# A minibinder along the strand edges of a DUF4402 protein

The surface that the binder covers is a stretch of β-strands and adjoining loops on a DUF4402 domain-containing protein from Erythrobacteraceae. It offers backbone groups for hydrogen bonding and a mix of nonpolar, polar and positively charged side chains.

Target sequence: MPIKPLHWCGITLALASLSAPAVAAPGDTTQESGVASATVADPITIQRVSDLRFGRFASPGTASTITVNVDGSFSAAGDVASSTNMAQPASGRGPAQFTVEQAGNRGGTVFIPGNITITSGANSMLINSITARLVVISGFGRNRVYRLDLGGTLRVNANQAPGSYLGDFDVTVIYN

Starting binder, 80 residues: MKKYELRKEYKDYGTLRALITIYKDEDGKYHINIEPNISGPSGPLLLRLAEPKDGFDSEEEALEYVKEQFPDAEIKEIEN

Co-folded model of the target and the binder:
């Protein structure tokens, strides 16, 4: 290896030389990678458990009502009342039920429609006079689970066409 | 354990009610359960989930928190 060009490179190499911080490096290194992960959940969640169910009844001669209460009881007014003792589907009558989980310190608002329309082909009925309640079913302090019960009043038209009536509705949780 | 009934009427939403239970734990701290109920003849219903706050130093502090969460509501102690 020629060392003759000392006068040419000496000063340039010295100026380009930068000292790393003095760190004791014991030779070869070993390295391992890790994975970090997190899951962020909604602070309030809602899941449907059962539908709002008015059961089976005969078409009334006059406009009538069936009310399903949040406690699972029902009542009927008008001509329809004489037929609410008919054989019922296995699911029977009852309020809609949802599970609501509230985690952490977040409050919120549950929005529930004031009207629900159920249909069978071109025929419809209105559900209004909606009621709702939250019952604490588990948890204490901060991590609570509620049952949301939803009832209402079915408006049955005079001579309501026979059929199976269905309708969707939304329950919305907005949290702060 | 003490229970309270909360009631507030909303012009277009109907009547809000809530069962409020205040009780003391074995460490001397007070806790609140709030179980709202609402009905309305028309229009959408709003059912408030209060922010969970717990471990109050007194029953009076716990009840004052309920009043802050539901301003202008009528609150009445009820028997178990």
């Amino acid at each position: 290896m020629p060392i003759k060009p000392l006068h040419w490179c000496g000063i340039t190499l010295a100026l380009a030389s930068l000292s790393a911080p003095a760190v004791a490096a014991p030779g070869d290194t070993t390295q391992e990678s890790g994975v970090a992960s997190a899951t962020v959940a909604d602070p309030i969640t809602i899941q449907r458990v059962s539908d709002l169910r008015f059961g089976r009844f005969a078409s009334p001669g006059t406009a009538s009502t069936i009310t399903v209460n949040v406690d699972g009881s029902f009542s009927a007014a008008g001509d329809v009342a004489s037929s609410t003792n008919m054989a019922q589907p296995a699911s029977g009558r009852g309020p809609a039920q949802f599970t609501v989980e509230q985690a952490g310190n977040r409050g919120g608002t549950v929005f529930i429609p004031g009207n629900i329309t159920i249909t069978s082909g071109a025929n419809s009925m209105l559900i209004n006079s909606i009621t709702a309640r939250l019952v604490v079913i588990s948890g204490f302090g901060r991590n609570r689970v509620y049952r949301l019960d939803l009832g209402g009043t079915l408006r049955v038209n005079a001579n309501q066409a026979p059929g199976s009536y269905l309708g969707d509705f939304d329950v919305t949780v907005i949290y702060n | 354990m003490k229970k309270y009934e909360l009631r507030k009427e909303y012009k277009d939403y109907g009547t809000l009610r809530a069962l409020i239970t205040i009780y003391k734990d074995e460490d001397g701290k007070y806790h609140i359960n709030i179980e709202p109920n609402i009905s309305g003849p028309s229009g959408p219903l709003l059912l408030r989930l209060a922010e969970p706050k717990d471990g109050f130093d007194s029953e009076e502090e716990a009840l004052e928190y309920v009043k802050e969460q539901f301003p202008d509501a009528e609150i009445k102690e009820i028997e178990n």

All structures and outcomes here come from computation, and no affinity has been measured. Each step makes one or more substitutions in the template, the best design so far, and is compared with it.

## Step 1: p.Leu45Phe

Leu45, in the binder's fourth strand, pairs its backbone with the target's Ile112 and rests against Ile130 and Thr131. With phenylalanine, the design comes out behind in the prediction. No reliable pose emerges, perhaps because the rigid ring fits poorly in leucine's place.

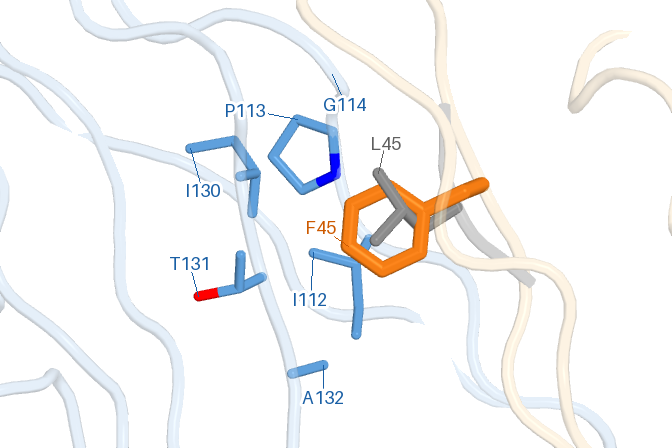
The p.Leu45Phe site with target Ile112, Ile130 and Thr131; in close-ups, the old side chain is gray, the new one orange and target residues blue. Throughout, dashed lines are the polar contacts of just the one model drawn; the text follows the consensus of the predictions, so the two can differ.

## Step 2: p.Leu45Met

The same leucine, beside the target's Ile112, Ile130 and Thr131, becomes methionine. This variant also falls behind. Met45 pairs with target Val110 and touches Ala132, while the binder's Glu35 and Asn37 lose their contacts. The changed partner suggests that the strand slips, and that leucine's branched shape helps hold it in register.

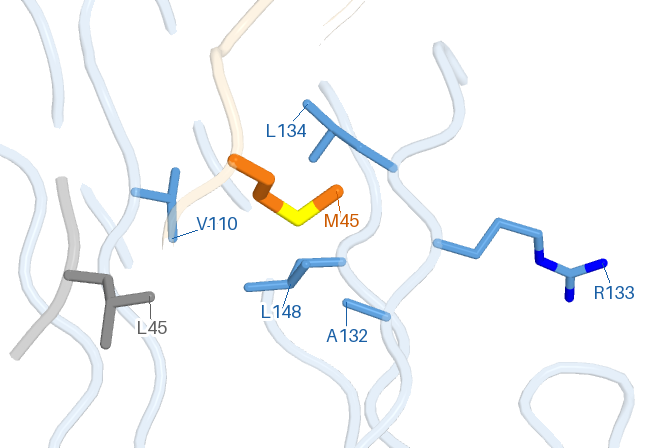
The p.Leu45Met site near target Val110 and Ala132, with the old binder laid onto the new pose.

## Step 3: p.Glu35Tyr

In the binder's third strand, Glu35 lies against the target's Val135 and hydrogen-bonds to the backbone of Val136. The prediction puts tyrosine behind. Its placement is uncertain, but a bulky phenol probably cannot reproduce the fit of a slender, flexible glutamate.

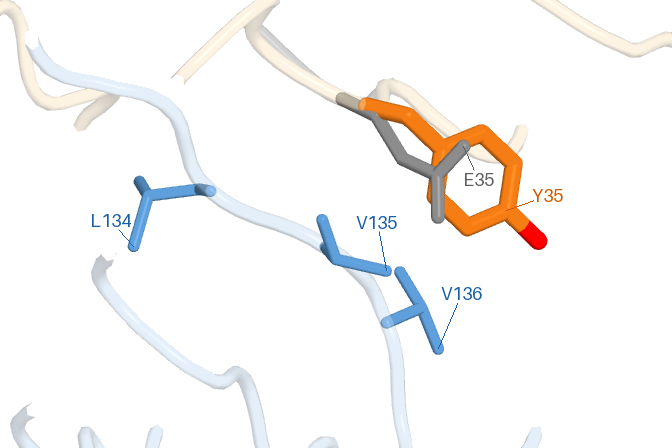
The p.Glu35Tyr variant laid onto the template's pose, beside target Leu134, Val135 and Val136.

## Step 4: p.Arg48Tyr

Arg48, in the binder's fourth strand, only grazes the target's Gly108. The tyrosine variant comes out behind and has no dependable pose. So slight an original contact does not explain the loss.

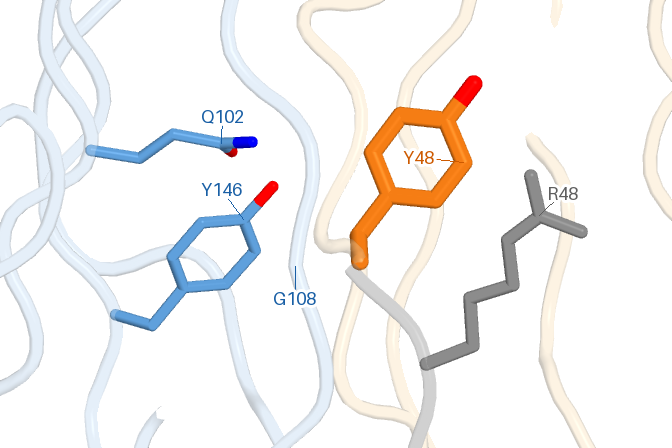
The p.Arg48Tyr variant laid onto the template's pose, near target Gln102, Gly108 and Tyr146.

## Step 5: p.Glu35Lys + p.Pro44Ile + p.Pro52Ala

Glu35 contacts the target's Val135 and Val136. Of the binder's two loop prolines changed here, Pro44 brushes target Ile112, Pro113 and Gly114, and Pro52 sits against Gln102, Asn105 and Arg142. Together the substitutions come out behind, without a trustworthy pose. Reversing a charge near an arginine-rich surface could hurt, as could loosening the loops, but the effects cannot be separated.

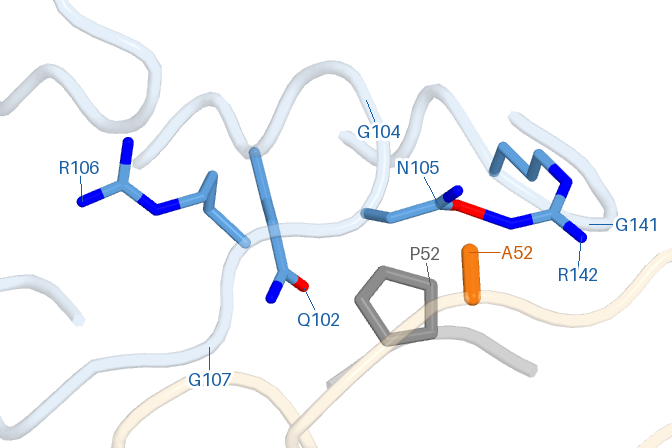
The p.Pro52Ala site near target Gln102, Asn105 and Arg142, with the variant laid onto the template's pose.

## Step 6: p.Ala50Ser

Just past the binder's fourth strand, Ala50 hydrogen-bonds through its backbone to the target's Gln102. Serine lands far behind in the prediction. The complex cannot be modelled with confidence; possibly the added hydroxyl competes for nearby hydrogen bonds and disturbs the loop.

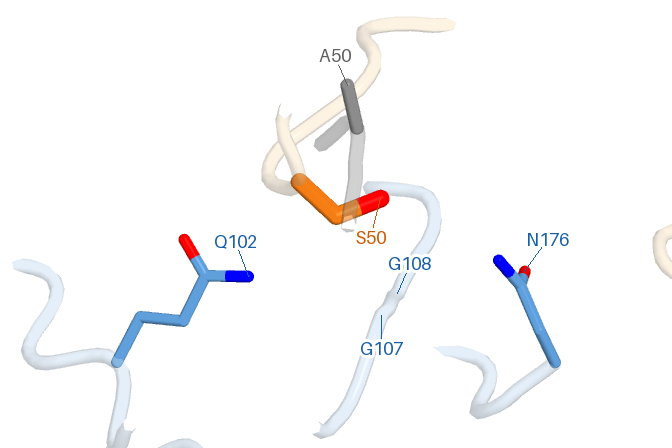
The p.Ala50Ser site with target Gln102, Gly107, Gly108 and Asn176.

## Step 7: p.Ser39Ile

Ser39, at the end of the binder's third strand, leans on the target's Thr131. With isoleucine the design comes out far behind, and its pose is unresolved. A larger, branched hydrocarbon may crowd a spot suited to a small polar group.

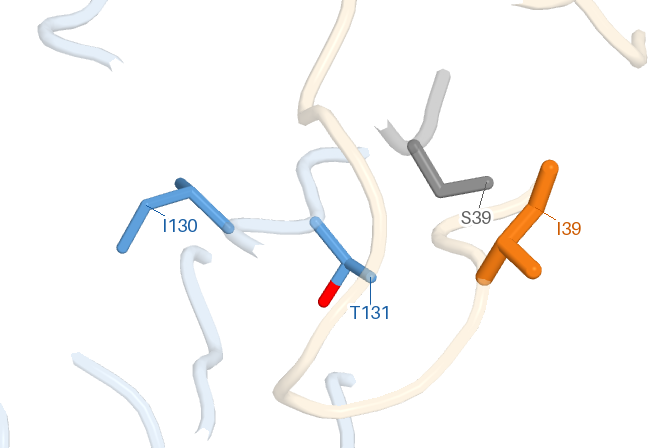
The p.Ser39Ile variant laid onto the template's pose, beside target Ile130 and Thr131.

## Step 8: p.Asn37His

Asn37, in the binder's third strand, rests against the target's Arg133. Histidine comes out ahead in the prediction and is carried into the template. It keeps the same partner, so the contacts alone do not explain the gain, though a flat imidazole may offer arginine a broader surface.

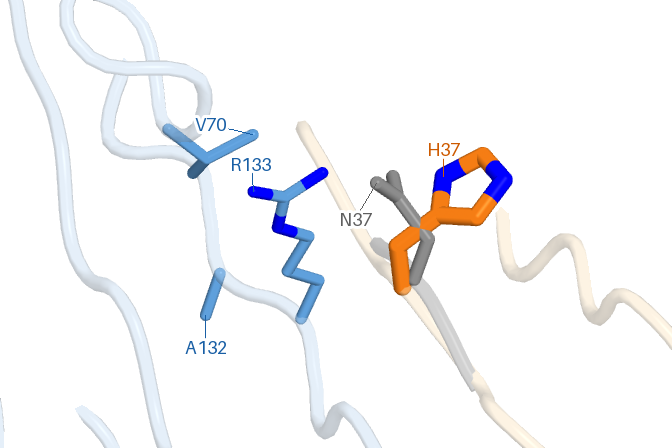
The p.Asn37His site with target Ala132 and Arg133.

## Step 9: p.Pro52Lys

The binder's Pro52 now nestles among the target's Gln102, Asn105, Arg106 and Arg142. Lysine leaves the design behind the template. It merely skims Asn105, and the pose shifts: the binder's Tyr10 and Tyr13 reach target Phe111, but contacts with Phe140, Arg144 and Val136 are lost. Proline's compact, uncharged ring probably suits this positive patch better.

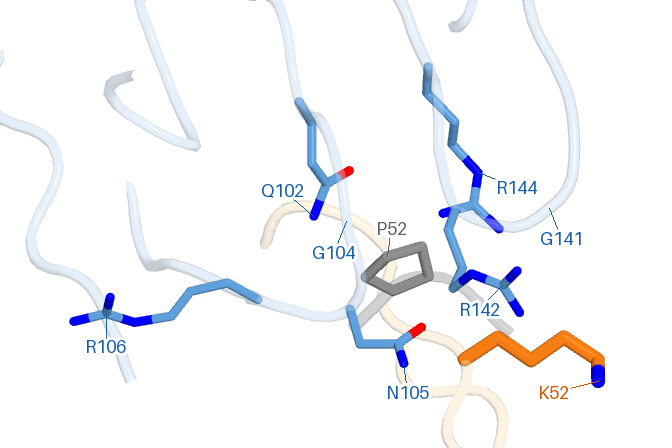
The p.Pro52Lys site with target Gln102, Asn105, Arg106 and Arg142.

## Step 10: p.Thr21Glu + p.Ile38Thr + p.Ser42Asn

The binder's Thr21, in the second strand, and Ser42, in a loop, have no lasting target contact, while Ile38 pairs its backbone with the target's Ala132. The combination comes out ahead and becomes the template.

Glu21 still has no steady partner, and Thr38 keeps the pairing. Asn42 hydrogen-bonds to target Asn128 and, through its backbone, to Asn115. The binder's Pro41 now pairs with target Ser129 and its Tyr13 meets Phe111, although some packing on Phe140 and Val136 goes. A better-anchored loop is a plausible cause, but no single substitution can be credited.

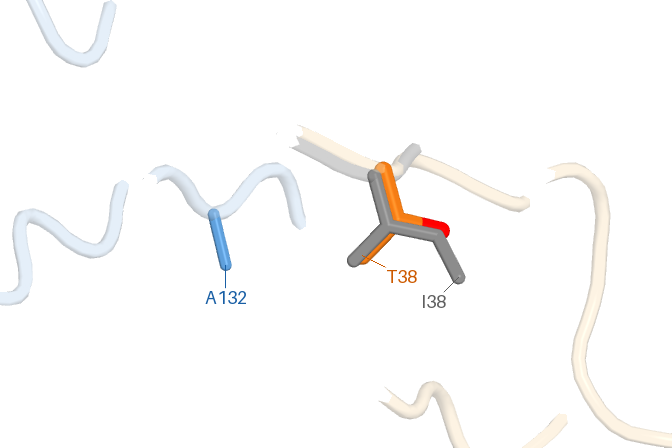
The p.Ile38Thr site beside target Ala132.

## Step 11: p.Tyr13Gly

From the binder's second strand, Tyr13 lies against the target's Phe111. Glycine comes out far behind in the prediction. The aromatic contact disappears, and gains elsewhere, including a salt bridge from binder Asp54 to target Arg142, do not compensate. Glycine may also destabilize the binder's own sheet.

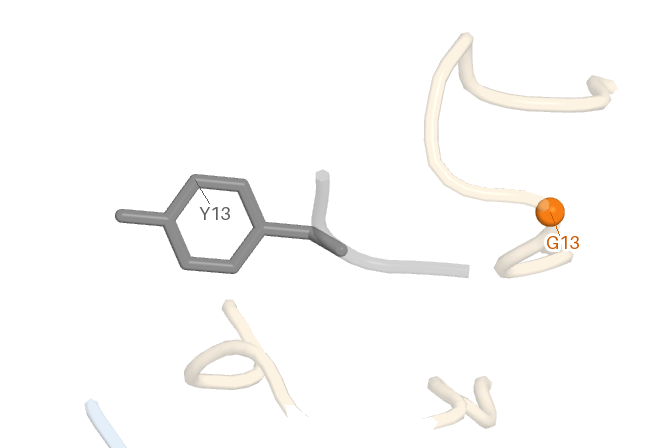
The p.Tyr13Gly site with the old binder laid onto the new pose and no target residue close enough to be drawn.

## Step 12: p.Pro36Gln

Pro36, within the binder's third strand, touches the target's Leu134 and pairs with its backbone. The prediction places glutamine ahead, and it joins the template.

Gln36 keeps both interactions. The binder's Glu35, Leu49 and Lys53 gain contacts with target Arg133, Val100 and Arg144, respectively. Meanwhile Glu35 loses its bond to target Val136, and Leu47 leaves Ala132 and Arg133. Proline lacks a backbone NH and restricts strand geometry, so replacing it may let the edge settle more naturally.

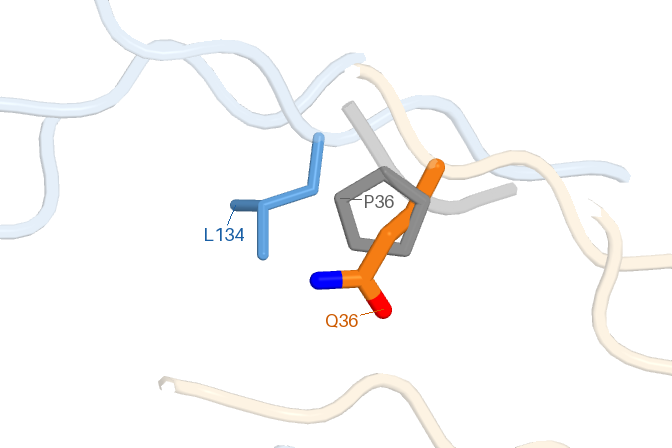
The p.Pro36Gln site beside target Leu134.

## Step 13: p.Leu46Met + p.Leu47Val + p.Leu49Phe

These leucines line the binder's fourth strand. Leu46 covers the target's Thr109 and Phe111, and Leu47 pairs with Val110 and touches Ile112 and Leu134. Leu49 pairs with target Gly108 and sits among Ile44, Val100, Val110 and Tyr146. The variant comes out far behind.

Met46 keeps its partners, Val47 no longer reaches target Ile112, and Phe49 leaves Val100 while meeting Gln102, Gly107 and Val173. The binder's Gly40 also loses its pairing with target Ile130. The reshaped hydrophobic surface probably fits less well, though which substitution is responsible is unknown.

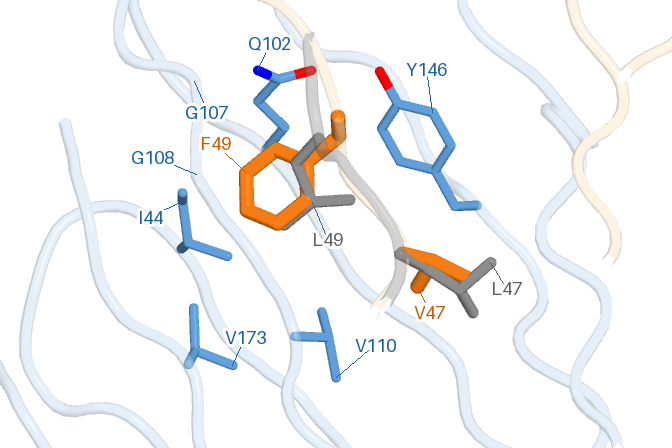
The p.Leu47Val and p.Leu49Phe sites with target Ile44, Gln102, Val110, Tyr146 and Val173.

## Step 14: p.His37Thr + p.Arg48Lys + p.Glu51Phe

The binder's His37 rests on the target's Arg133. Arg48 lightly contacts target Gly108, Thr109 and Leu134, and Glu51, in the following loop, skims Gln102, Asn105 to Gly107, and Asn176. This set falls behind in the prediction.

Thr37 stays on target Arg133, Lys48 hydrogen-bonds to Thr109, and Phe51 just reaches Gly141 and Arg144. The binder's Ala50 gains a bond to target Tyr146, but Pro52 loses Gln102 and Lys53 loses Arg144. Either losing histidine or rearranging the loop could contribute.

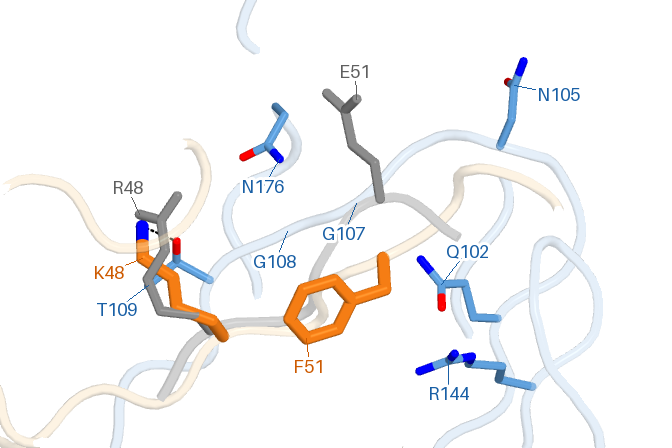
The p.Arg48Lys and p.Glu51Phe sites with target Gln102, Asn105, Thr109 and Arg144.

## Step 15: p.Leu49Ile

The binder's Leu49 pairs with the target's Gly108 and occupies the pocket of Ile44, Val100, Val110 and Tyr146. Isoleucine comes out about level, so the template stays. Ile49 trades target Val100 for Gln102 and keeps the rest, suggesting that the pocket accepts either aliphatic shape.

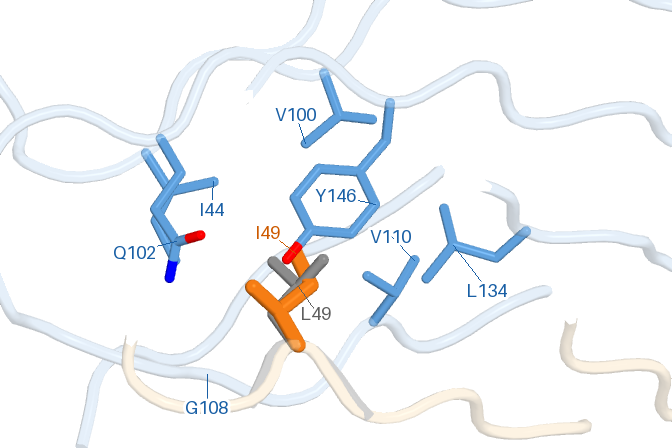
The p.Leu49Ile site with target Ile44, Val100, Gln102, Val110 and Tyr146.

## The resulting design

The best design is the template from step 12, carrying p.Thr21Glu + p.Pro36Gln + p.Asn37His + p.Ile38Thr + p.Ser42Asn. It comes out far ahead of the starting binder, with a confidently predicted interface.

Final sequence: MKKYELRKEYKDYGTLRALIEIYKDEDGKYHINIEQHTSGPNGPLLLRLAEPKDGFDSEEEALEYVKEQFPDAEIKEIEN

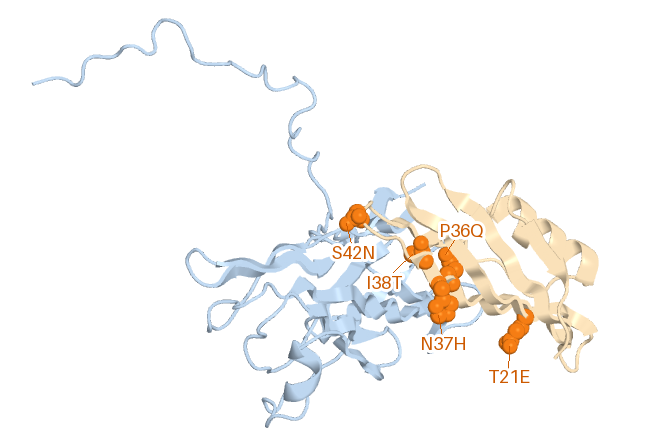
The whole final complex, with the target pale blue, the binder pale orange and side chains that differ from the start as orange spheres.

## What this target wants from a binder

The predictions favor backbone pairing along two target edges. Binder positions 36, 38, 40 and 41 follow the target from Leu134 to Ser129, while 45, 47 and 49 pair with Ile112, Val110 and Gly108.

Along the first edge, they favor mostly polar binder side chains: Glu35, glutamine over proline at 36, histidine at 37 against target Arg133, and a small serine at 39. Thr38 and Asn42 are supported only as a set with Glu21.

Along the second, they favor branched hydrophobic side chains: leucine at 45, leucine or isoleucine at 49, and, on combined evidence only, leucines at 46 and 47. The binder's Tyr13 covers target Phe111, and compact Ala50 and Pro52 suit the loop by target Gln102.

The substitutions to avoid, by these predictions, are above all glycine at 13, isoleucine at 39, serine at 50 and the joint replacement of leucines 46, 47 and 49. Aromatic replacements at 35, 45 and 48, methionine at 45 and lysine at 52 are also disfavored.